This worked example follows a minibinder designed against a DUF1801 domain-containing protein from a Chloroflexota bacterium.

Target sequence: MSQDWSGPFAMRKPKPTRHAPAEVDEYLAAQAPVFRQTLAQLRDIITRVAPDCTERVAYRIPIFRLRKDFVAISAAKRHIGFHTMSKAIPVAMKDELKAQRIWVSGTTFHIKPGSDLPVELIEIALRARLAELAG

Starting binder, 89 residues: SEEELERILEYFYYRLIDALGDDEELEEVVLELFQDFVAENPENEENFEQFLADLDTFADLLIDDPEDRREFRRILREFRRRYREYRAQ

Modelled complex:
Amino acid sequence: MSQDWSGPFAMRKPKPTRHAPAEVDEYLAAQAPVFRQTLAQLRDIITRVAPDCTERVAYRIPIFRLRKDFVAISAAKRHIGFHTMSKAIPVAMKDELKAQRIWVSGTTFHIKPGSDLPVELIEIALRARLAELAG
Amino acid sequence: SEEELERILEYFYYRLIDALGDDEELEEVVLELFQDFVAENPENEENFEQFLADLDTFADLLIDDPEDRREFRRILREFRRRYREYRAQ
């Protein structure tokens, strides 16, 4: 096997080609049951609020897209990430986030796997993001 | 030269990996982004700028600690500067 570059960038096997919904199905299936359940709930809410969005995996996480990237979800080591992809939304929602004890890092809400999902808070964030993308 | 570019990419790859600690999943994402960039035309400045934009998006989404995220982004700025010096030769 010949390589053009030495070190970590040595030629790697081709990336598999798959259609986008299968990628997200596979991502969820790979998660521990508690994480998978919460991620599936988030996916259902996202697609209900934005039925025209498409799904794909990028950066090894599910990303939901309208005319541009809308939101994303992830399984981290100790939390589930709901990525609003907006600096404004966590600021605008700080009172709700504090009341629900949801930690925010940058644009990301940290959700405890297996907890009751704060559905109304997630829907508020999703609709705020839709309004940003409409502008 | 290609050898010089490879040394630049390796240096910044390891600098970025160090900023992630021992998080294998995050390190694998960074490796995949580098491999994708190298597999295309890494001498193309527009490809390089897109590659940096992808690394910046990765940091926003997946680096939780704000200090680690800031360090990662500082390294990206150094990387851009060094790449542009290479391109100016």

Every structure and every binding outcome below was computed, not measured, so real experiments might disagree.

The first trial made the mutation Glu32→Gly on the starting design, in the binder's second helix. This was predicted to leave a weaker binder. Glu32 had formed a salt bridge with the target's Arg60, whereas Gly32 made no lasting contact with the target. The binder's Gln35 also lost its packing against the target's Arg12. Glycine has no side chain with which to answer a positive charge, which probably explains the loss. The starting design remained the best design so far.

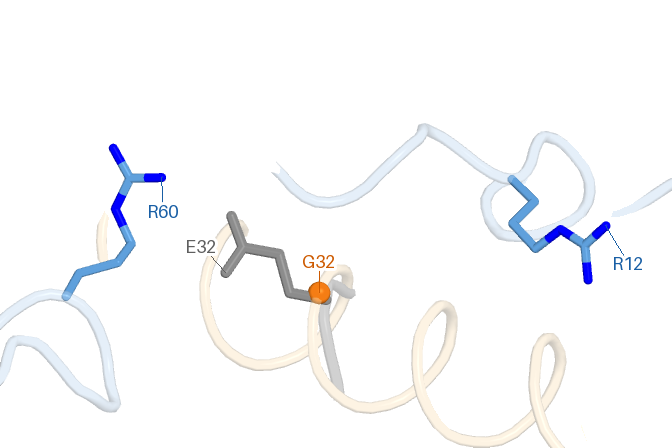
Close-up of Glu32→Gly near the target's Arg12 and Arg60, with the old side chain in gray, the new one in orange and the target's residues in blue. Here and below, any dashes link polar atoms that lie close in one sampled model; the text counts only contacts that most of the models share.

The next trial returned to the starting design and made Tyr13→Trp, in the first helix. Checked in silico, it looked like a wash. Tyr13 had packed against the target's Pro8 and Phe9, and Trp13 packed against the same pair. Nearby, the binder's Glu10 lost its contact with the target's Phe9. One large aromatic ring had replaced another, so a similar predicted result is unsurprising. The mutation was not carried forward.

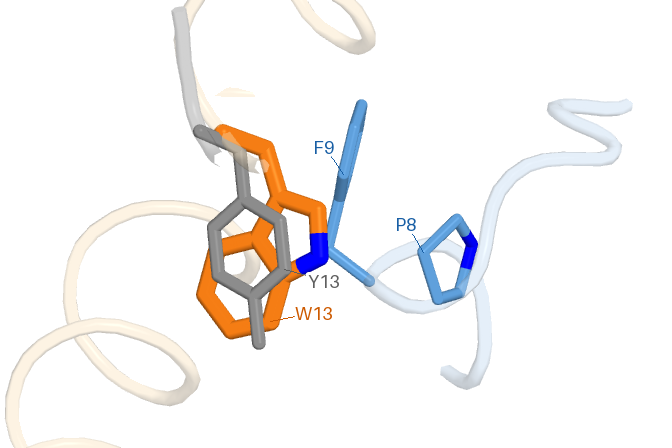
Close-up of Tyr13→Trp beside the target's Pro8 and Phe9.

Two mutations were then made together on the starting design: Leu9→Met in helix 1 and Asp54→Asn in helix 3. In this model, the pair appeared to leave the binder worse at binding the target. Met9 still packed against the target's Trp5 and Phe9, as Leu9 had. Asp54 had only grazed the target's Tyr59; Asn54 grazed Tyr59, Asp69 and Met85. The whole pose shifted, however. The binder's Glu32 lost its salt bridge with the target's Arg60, while the binder's Glu25 gained one. With both changes present, neither can be blamed alone, and the starting design stayed the best.

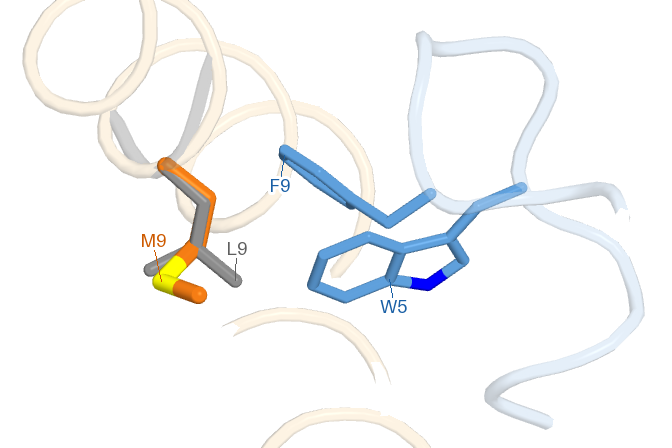
Close-up of Leu9→Met by the target's Trp5 and Phe9, with the old binder laid onto the new pose.

Asp36→Glu came next, in helix 2 of the starting design. The model said it left the interface with the target about as strong as before. Asp36 had come only marginally close to the target's Lys15, and Glu36 made no steady contact at all. Both side chains are acidic, and little contact was at stake, so a small effect seems reasonable. The mutation was not kept.

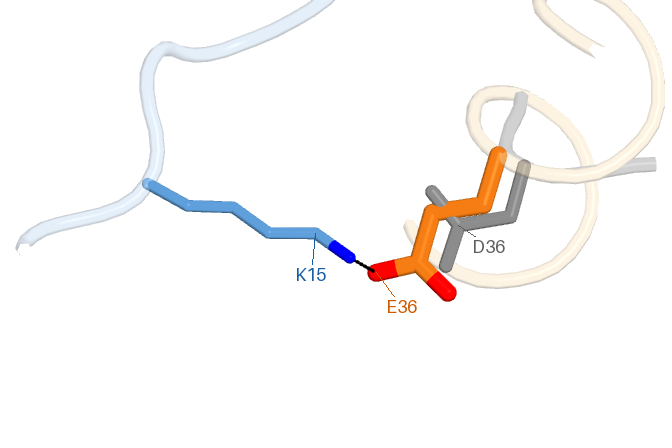
Close-up of Asp36→Glu near the target's Lys15.

In helix 3, Leu62→Ile was tried on the starting design. By the model's reckoning, this variant was a weaker binder than the best design so far. Yet Leu62 had packed against the target's Ile61, and Ile62 did the same. The binder's Glu6 and Leu61 even gained packing, against the target's Ser6 and Ile61 respectively. The listed contacts therefore do not explain the predicted loss. Leucine was retained.

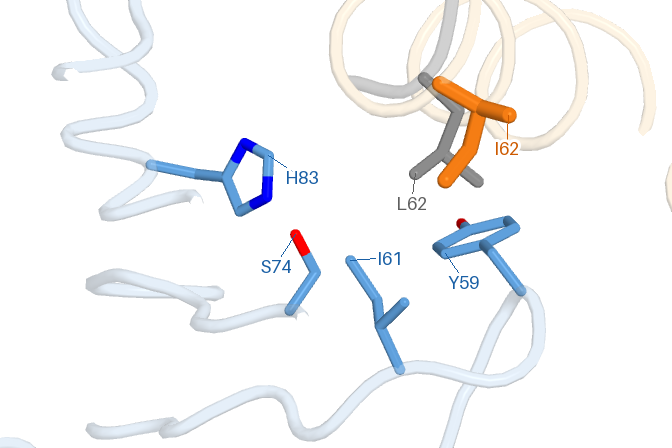
Close-up of Leu62→Ile among the target's Tyr59, Ile61, Ser74 and His83.

Near the start of helix 1, Glu2→Asp was made on the starting design. In terms of predicted binding, it was neither a gain nor a loss relative to the best design so far. Glu2 had lightly touched the target's Asp4 and Trp5, and Asp2 lightly touched Gln3 instead. The binder's Glu10 also lost its packing on the target's Phe9. The charge was unchanged and the contacts at this position were slight before and after, which may be why little happened. The starting design still stood.

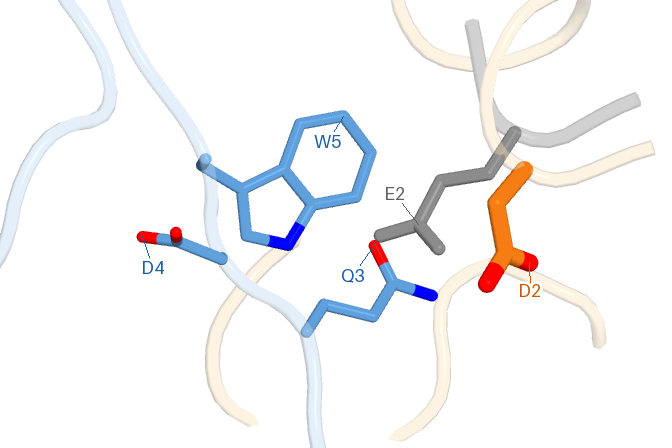
Close-up of Glu2→Asp near the target's Gln3, Asp4 and Trp5.

Another pair followed on the starting design: Leu31→Asp in helix 2 and Leu62→Val in helix 3. Together they were predicted to leave a far weaker binder. Leu31 had packed against the target's Pro8; Asp31 instead formed a salt bridge with the target's Arg12. Leu62 had packed against the target's Ile61, while Val62 only brushed Tyr59. The binder's Leu9 and Glu10 also lost contact with the target's Phe9. One new salt bridge apparently did not repay the lost nonpolar packing, though the trial cannot divide the damage between the two mutations. Neither was kept.

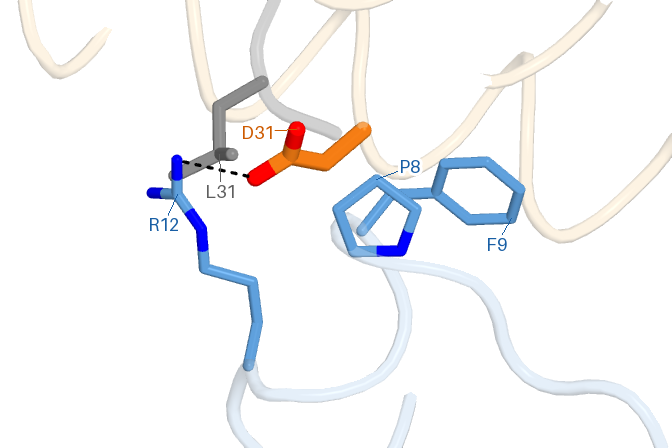
Close-up of Leu31→Asp near the target's Pro8, Phe9 and Arg12.

Position 32 was revisited with Glu32→Asp, again on the starting design. Checked in silico, it looked like a binder upgrade. Asp32 kept the salt bridge that Glu32 had made with the target's Arg60. Elsewhere, the binder's Arg73 came close to the target's Lys87, a pairing of like charges that would not be expected to help. Aspartate preserves the negative charge on a shorter side chain, but the contacts do not show why shorter should be better. Glu32→Asp was carried forward, making this variant the best design so far.

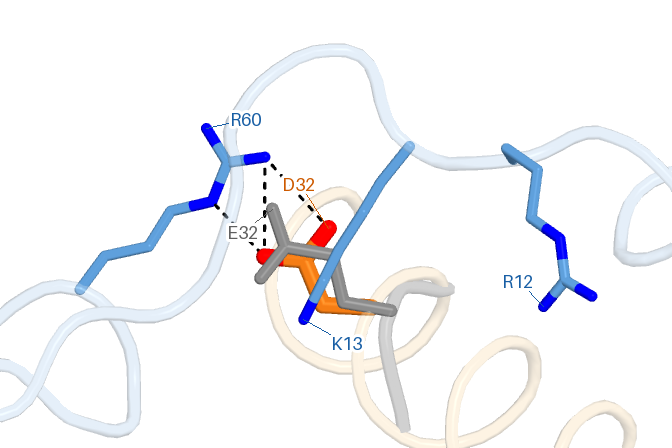
Close-up of Glu32→Asp near the target's Arg12, Lys13 and Arg60.

On that new background, Leu62→Glu was made in helix 3. In this model, it appeared to leave the binder much worse at binding the target. Leu62 had packed against the target's Ile61. With Glu62, the model could not settle on a trustworthy placement of the binder, so no new contacts can be read with confidence. A charged side chain is a poor match for a nonpolar neighbor such as isoleucine, a likely contributor to the loss. The design carrying Asp32 remained the best.

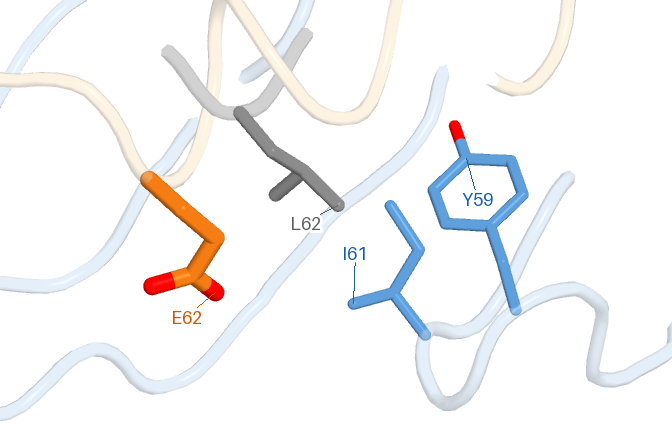
Close-up of Leu62→Glu beside the target's Tyr59 and Ile61.

Thr57→Ile, also in helix 3, was the next mutation to that design. The model said the strength of the interface with the target was essentially unchanged. Thr57 had packed against the target's Tyr59, and so did Ile57. The binder's Asp54 gained a hydrogen bond to the same tyrosine. Since both side chains can pack against an aromatic ring, the swap may simply have preserved what mattered here. It was not carried forward.

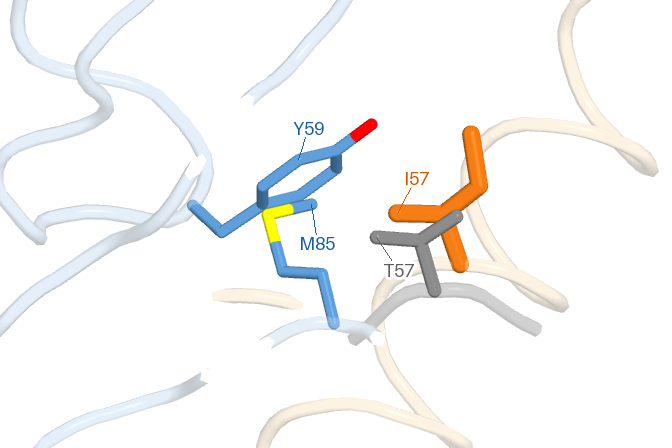
Close-up of Thr57→Ile near the target's Tyr59 and Met85.

The following trial combined Glu6→Gln in helix 1 with Leu61→Met in helix 3. By the model's reckoning, the Glu6→Gln/Leu61→Met variant was a stronger binder than the best design so far. Gln6 kept Glu6's packing on the target's Trp5 and a hydrogen bond to the target's Ser6, but lost the one to that serine's backbone. Leu61 had packed against the target's Tyr59, His83 and Met85; Met61 kept all three and added Ile61. The hydrogen bond from the binder's own backbone at position 61 moved from the target's His83 to Thr108. Methionine's long, nonpolar side chain may have helped, but the mutations were not separated. Both were carried forward with Asp32.

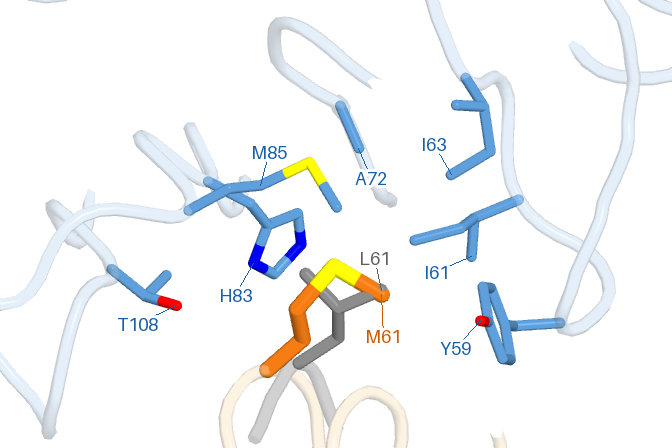
Close-up of Leu61→Met among the target's Tyr59, Ile61, Ile63, Ala72, His83, Met85 and Thr108.

Gln35→Lys, in helix 2, was then made on this improved design. In terms of predicted binding, it was a step backward from the best design so far. Gln35 had hydrogen-bonded to the target's Arg12 and to the backbone of Pro8 and Ala10, while packing on Phe9 and Arg12. Lys35 packed on Phe9 and Met11 but made none of those hydrogen bonds. The binder's Leu31 did gain packing on Phe9. Placing a positive charge near the target's Arg12 is a plausible reason for the loss. Glutamine stayed.

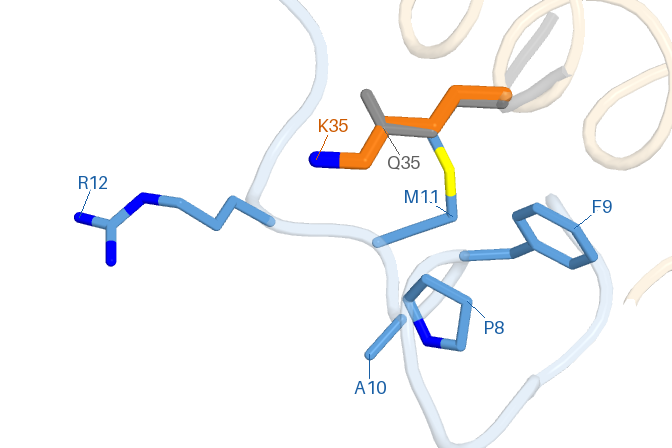
Close-up of Gln35→Lys among the target's Pro8, Phe9, Ala10, Met11 and Arg12.

Asp54→Phe, in helix 3, was tested on the same best design. It was predicted to leave a far weaker binder. Asp54 had barely met the target's Tyr59, whereas Phe54 packed against Tyr59, Ile63 and Met85. The pose shifted at the same time: the binder's Asp32 lost its salt bridge with the target's Arg60 and packed on Tyr59, while Glu25 took up a salt bridge with Arg60. More packing at position 54 thus accompanied a worse prediction, and the contacts alone do not settle why. Asp54 was restored.

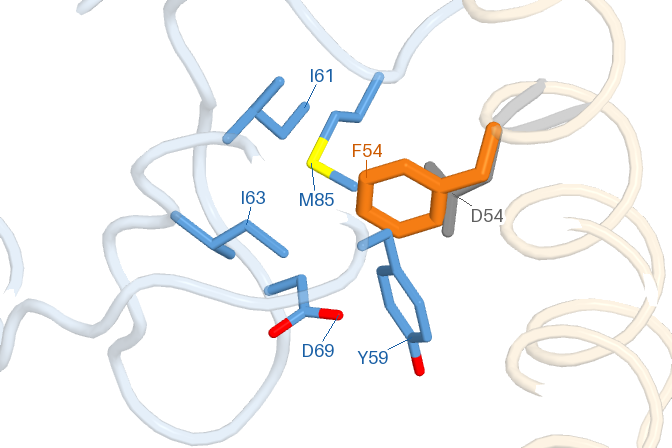
Close-up of Asp54→Phe by the target's Tyr59, Ile61, Ile63, Asp69 and Met85, with the old binder laid onto the new pose.

A further pair, Glu2→His in helix 1 and Asp32→Asn in helix 2, was made on the best design so far. Checked in silico, it looked like a severe binder downgrade. His2 gained packing on the target's Gln3 and Trp5 and a hydrogen bond to the backbone of Asp4, where Glu2 had only grazed Gln3. Asp32, by contrast, had held salt bridges with the target's Arg12 and Arg60, and Asn32 merely touched Arg60. Asparagine carries no charge, so the lost salt bridges probably contributed, although the pair was not separated. Neither mutation was kept.

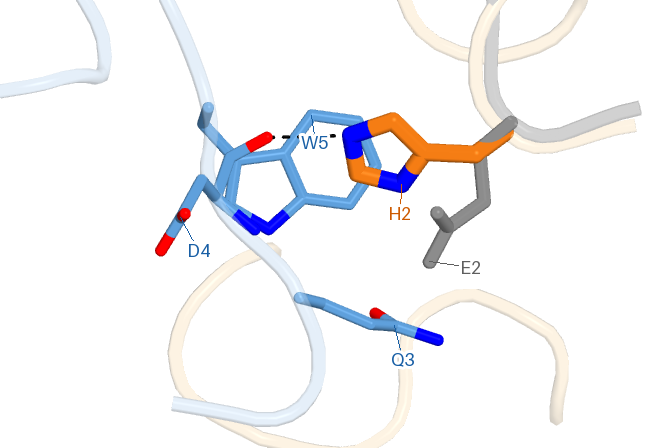
Close-up of Glu2→His near the target's Gln3, Asp4 and Trp5.

Position 6 was changed again with Gln6→His, on the same background. In this model, it appeared to leave the binder no better or worse at binding the target. Gln6 had packed on the target's Trp5 and hydrogen-bonded to Ser6. His6 packed on Trp5 and Phe9 and hydrogen-bonded to the backbone of Ser6. The binder's Gln35 lost a hydrogen bond to the backbone of the target's Pro8. Both side chains are polar and can pack, which fits the similar outcome. Gln6 remained.

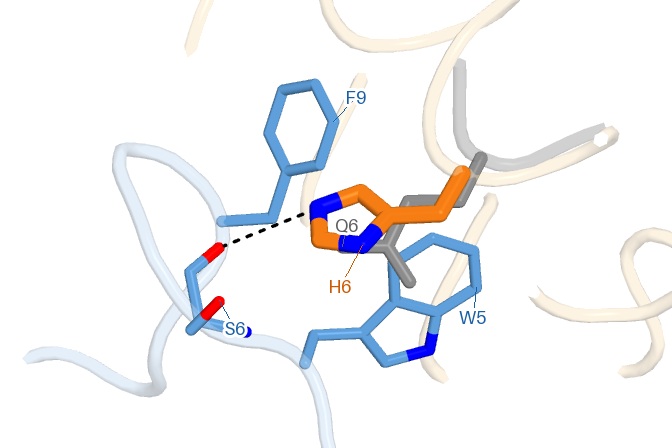
Close-up of Gln6→His near the target's Trp5, Ser6 and Phe9.

Asp54→His was then made on the best design so far. The model said it strengthened the interface with the target. Where Asp54 had scarcely touched Tyr59, His54 packed on the target's Tyr59, Ile63, Asp69 and Met85 and hydrogen-bonded to Asp69. The pose shifted: the binder's Asp32 and Glu28 lost their salt bridges with the target's Arg60, while Asp32 and Asp36 packed on Tyr59 and Asp36 hydrogen-bonded to it. Histidine joins an aromatic ring to hydrogen-bonding ability, a combination phenylalanine lacks, and that may be why it suited this mixed site. The mutation was carried forward.

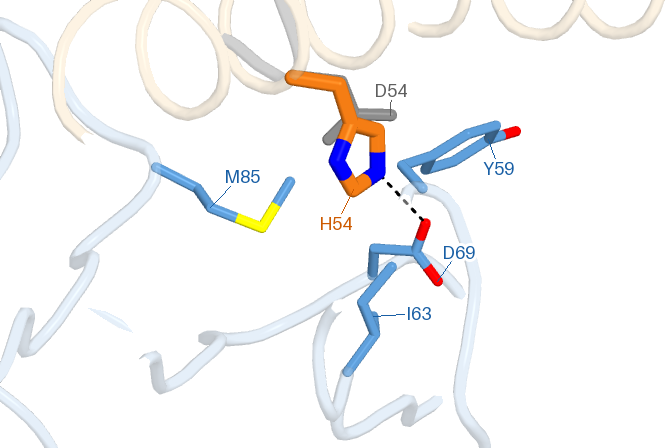
Close-up of Asp54→His by the target's Tyr59, Ile63, Asp69 and Met85, with the old binder laid onto the new pose.

That variant was the best of the whole series, predicted to bind far better than the starting design. It carries Glu6→Gln, Glu32→Asp, Asp54→His and Leu61→Met.

Final binder sequence: SEEELQRILEYFYYRLIDALGDDEELEEVVLDLFQDFVAENPENEENFEQFLAHLDTFADMLIDDPEDRREFRRILREFRRRYREYRAQ

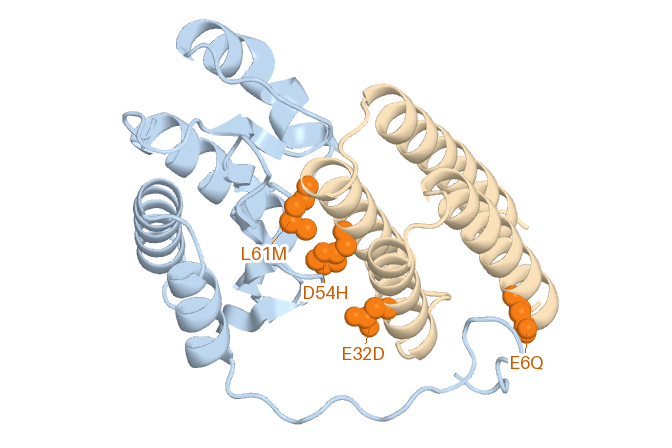
The whole final complex, with the target in pale blue, the binder in pale orange and the side chains that differ from the start shown as orange spheres.

Taken together, the predictions favor a binder that meets this target with three kinds of side chain. The first is nonpolar and aromatic: Leu9, Tyr13, Leu31 and Phe34 of the binder lie against the target's Pro8 and Phe9 region, where tryptophan served about as well as tyrosine at position 13. The second is acidic, facing the target's basic residues. Position 32 favored aspartate over glutamate, and glycine was worse; asparagine appeared only in a poor pair, so its share is uncertain. In the final model, Asp32 and Asp36 both form salt bridges with the target's Arg12 and Lys15. The third is polar but able to pack: Gln35 near Arg12, where lysine was worse, and His54 beside Tyr59 and Asp69, where phenylalanine was much worse.

At position 62, the predictions favor leucine: isoleucine was worse and glutamate far worse, while valine was tried only alongside another mutation. Methionine at 61 and glutamine at 6 arrived together, so their separate value is unknown, though histidine did about as well as glutamine at 6. What the predictions advise against is adding positive charge near Arg12, placing a charge at position 62, or judging a mutation by its added packing alone.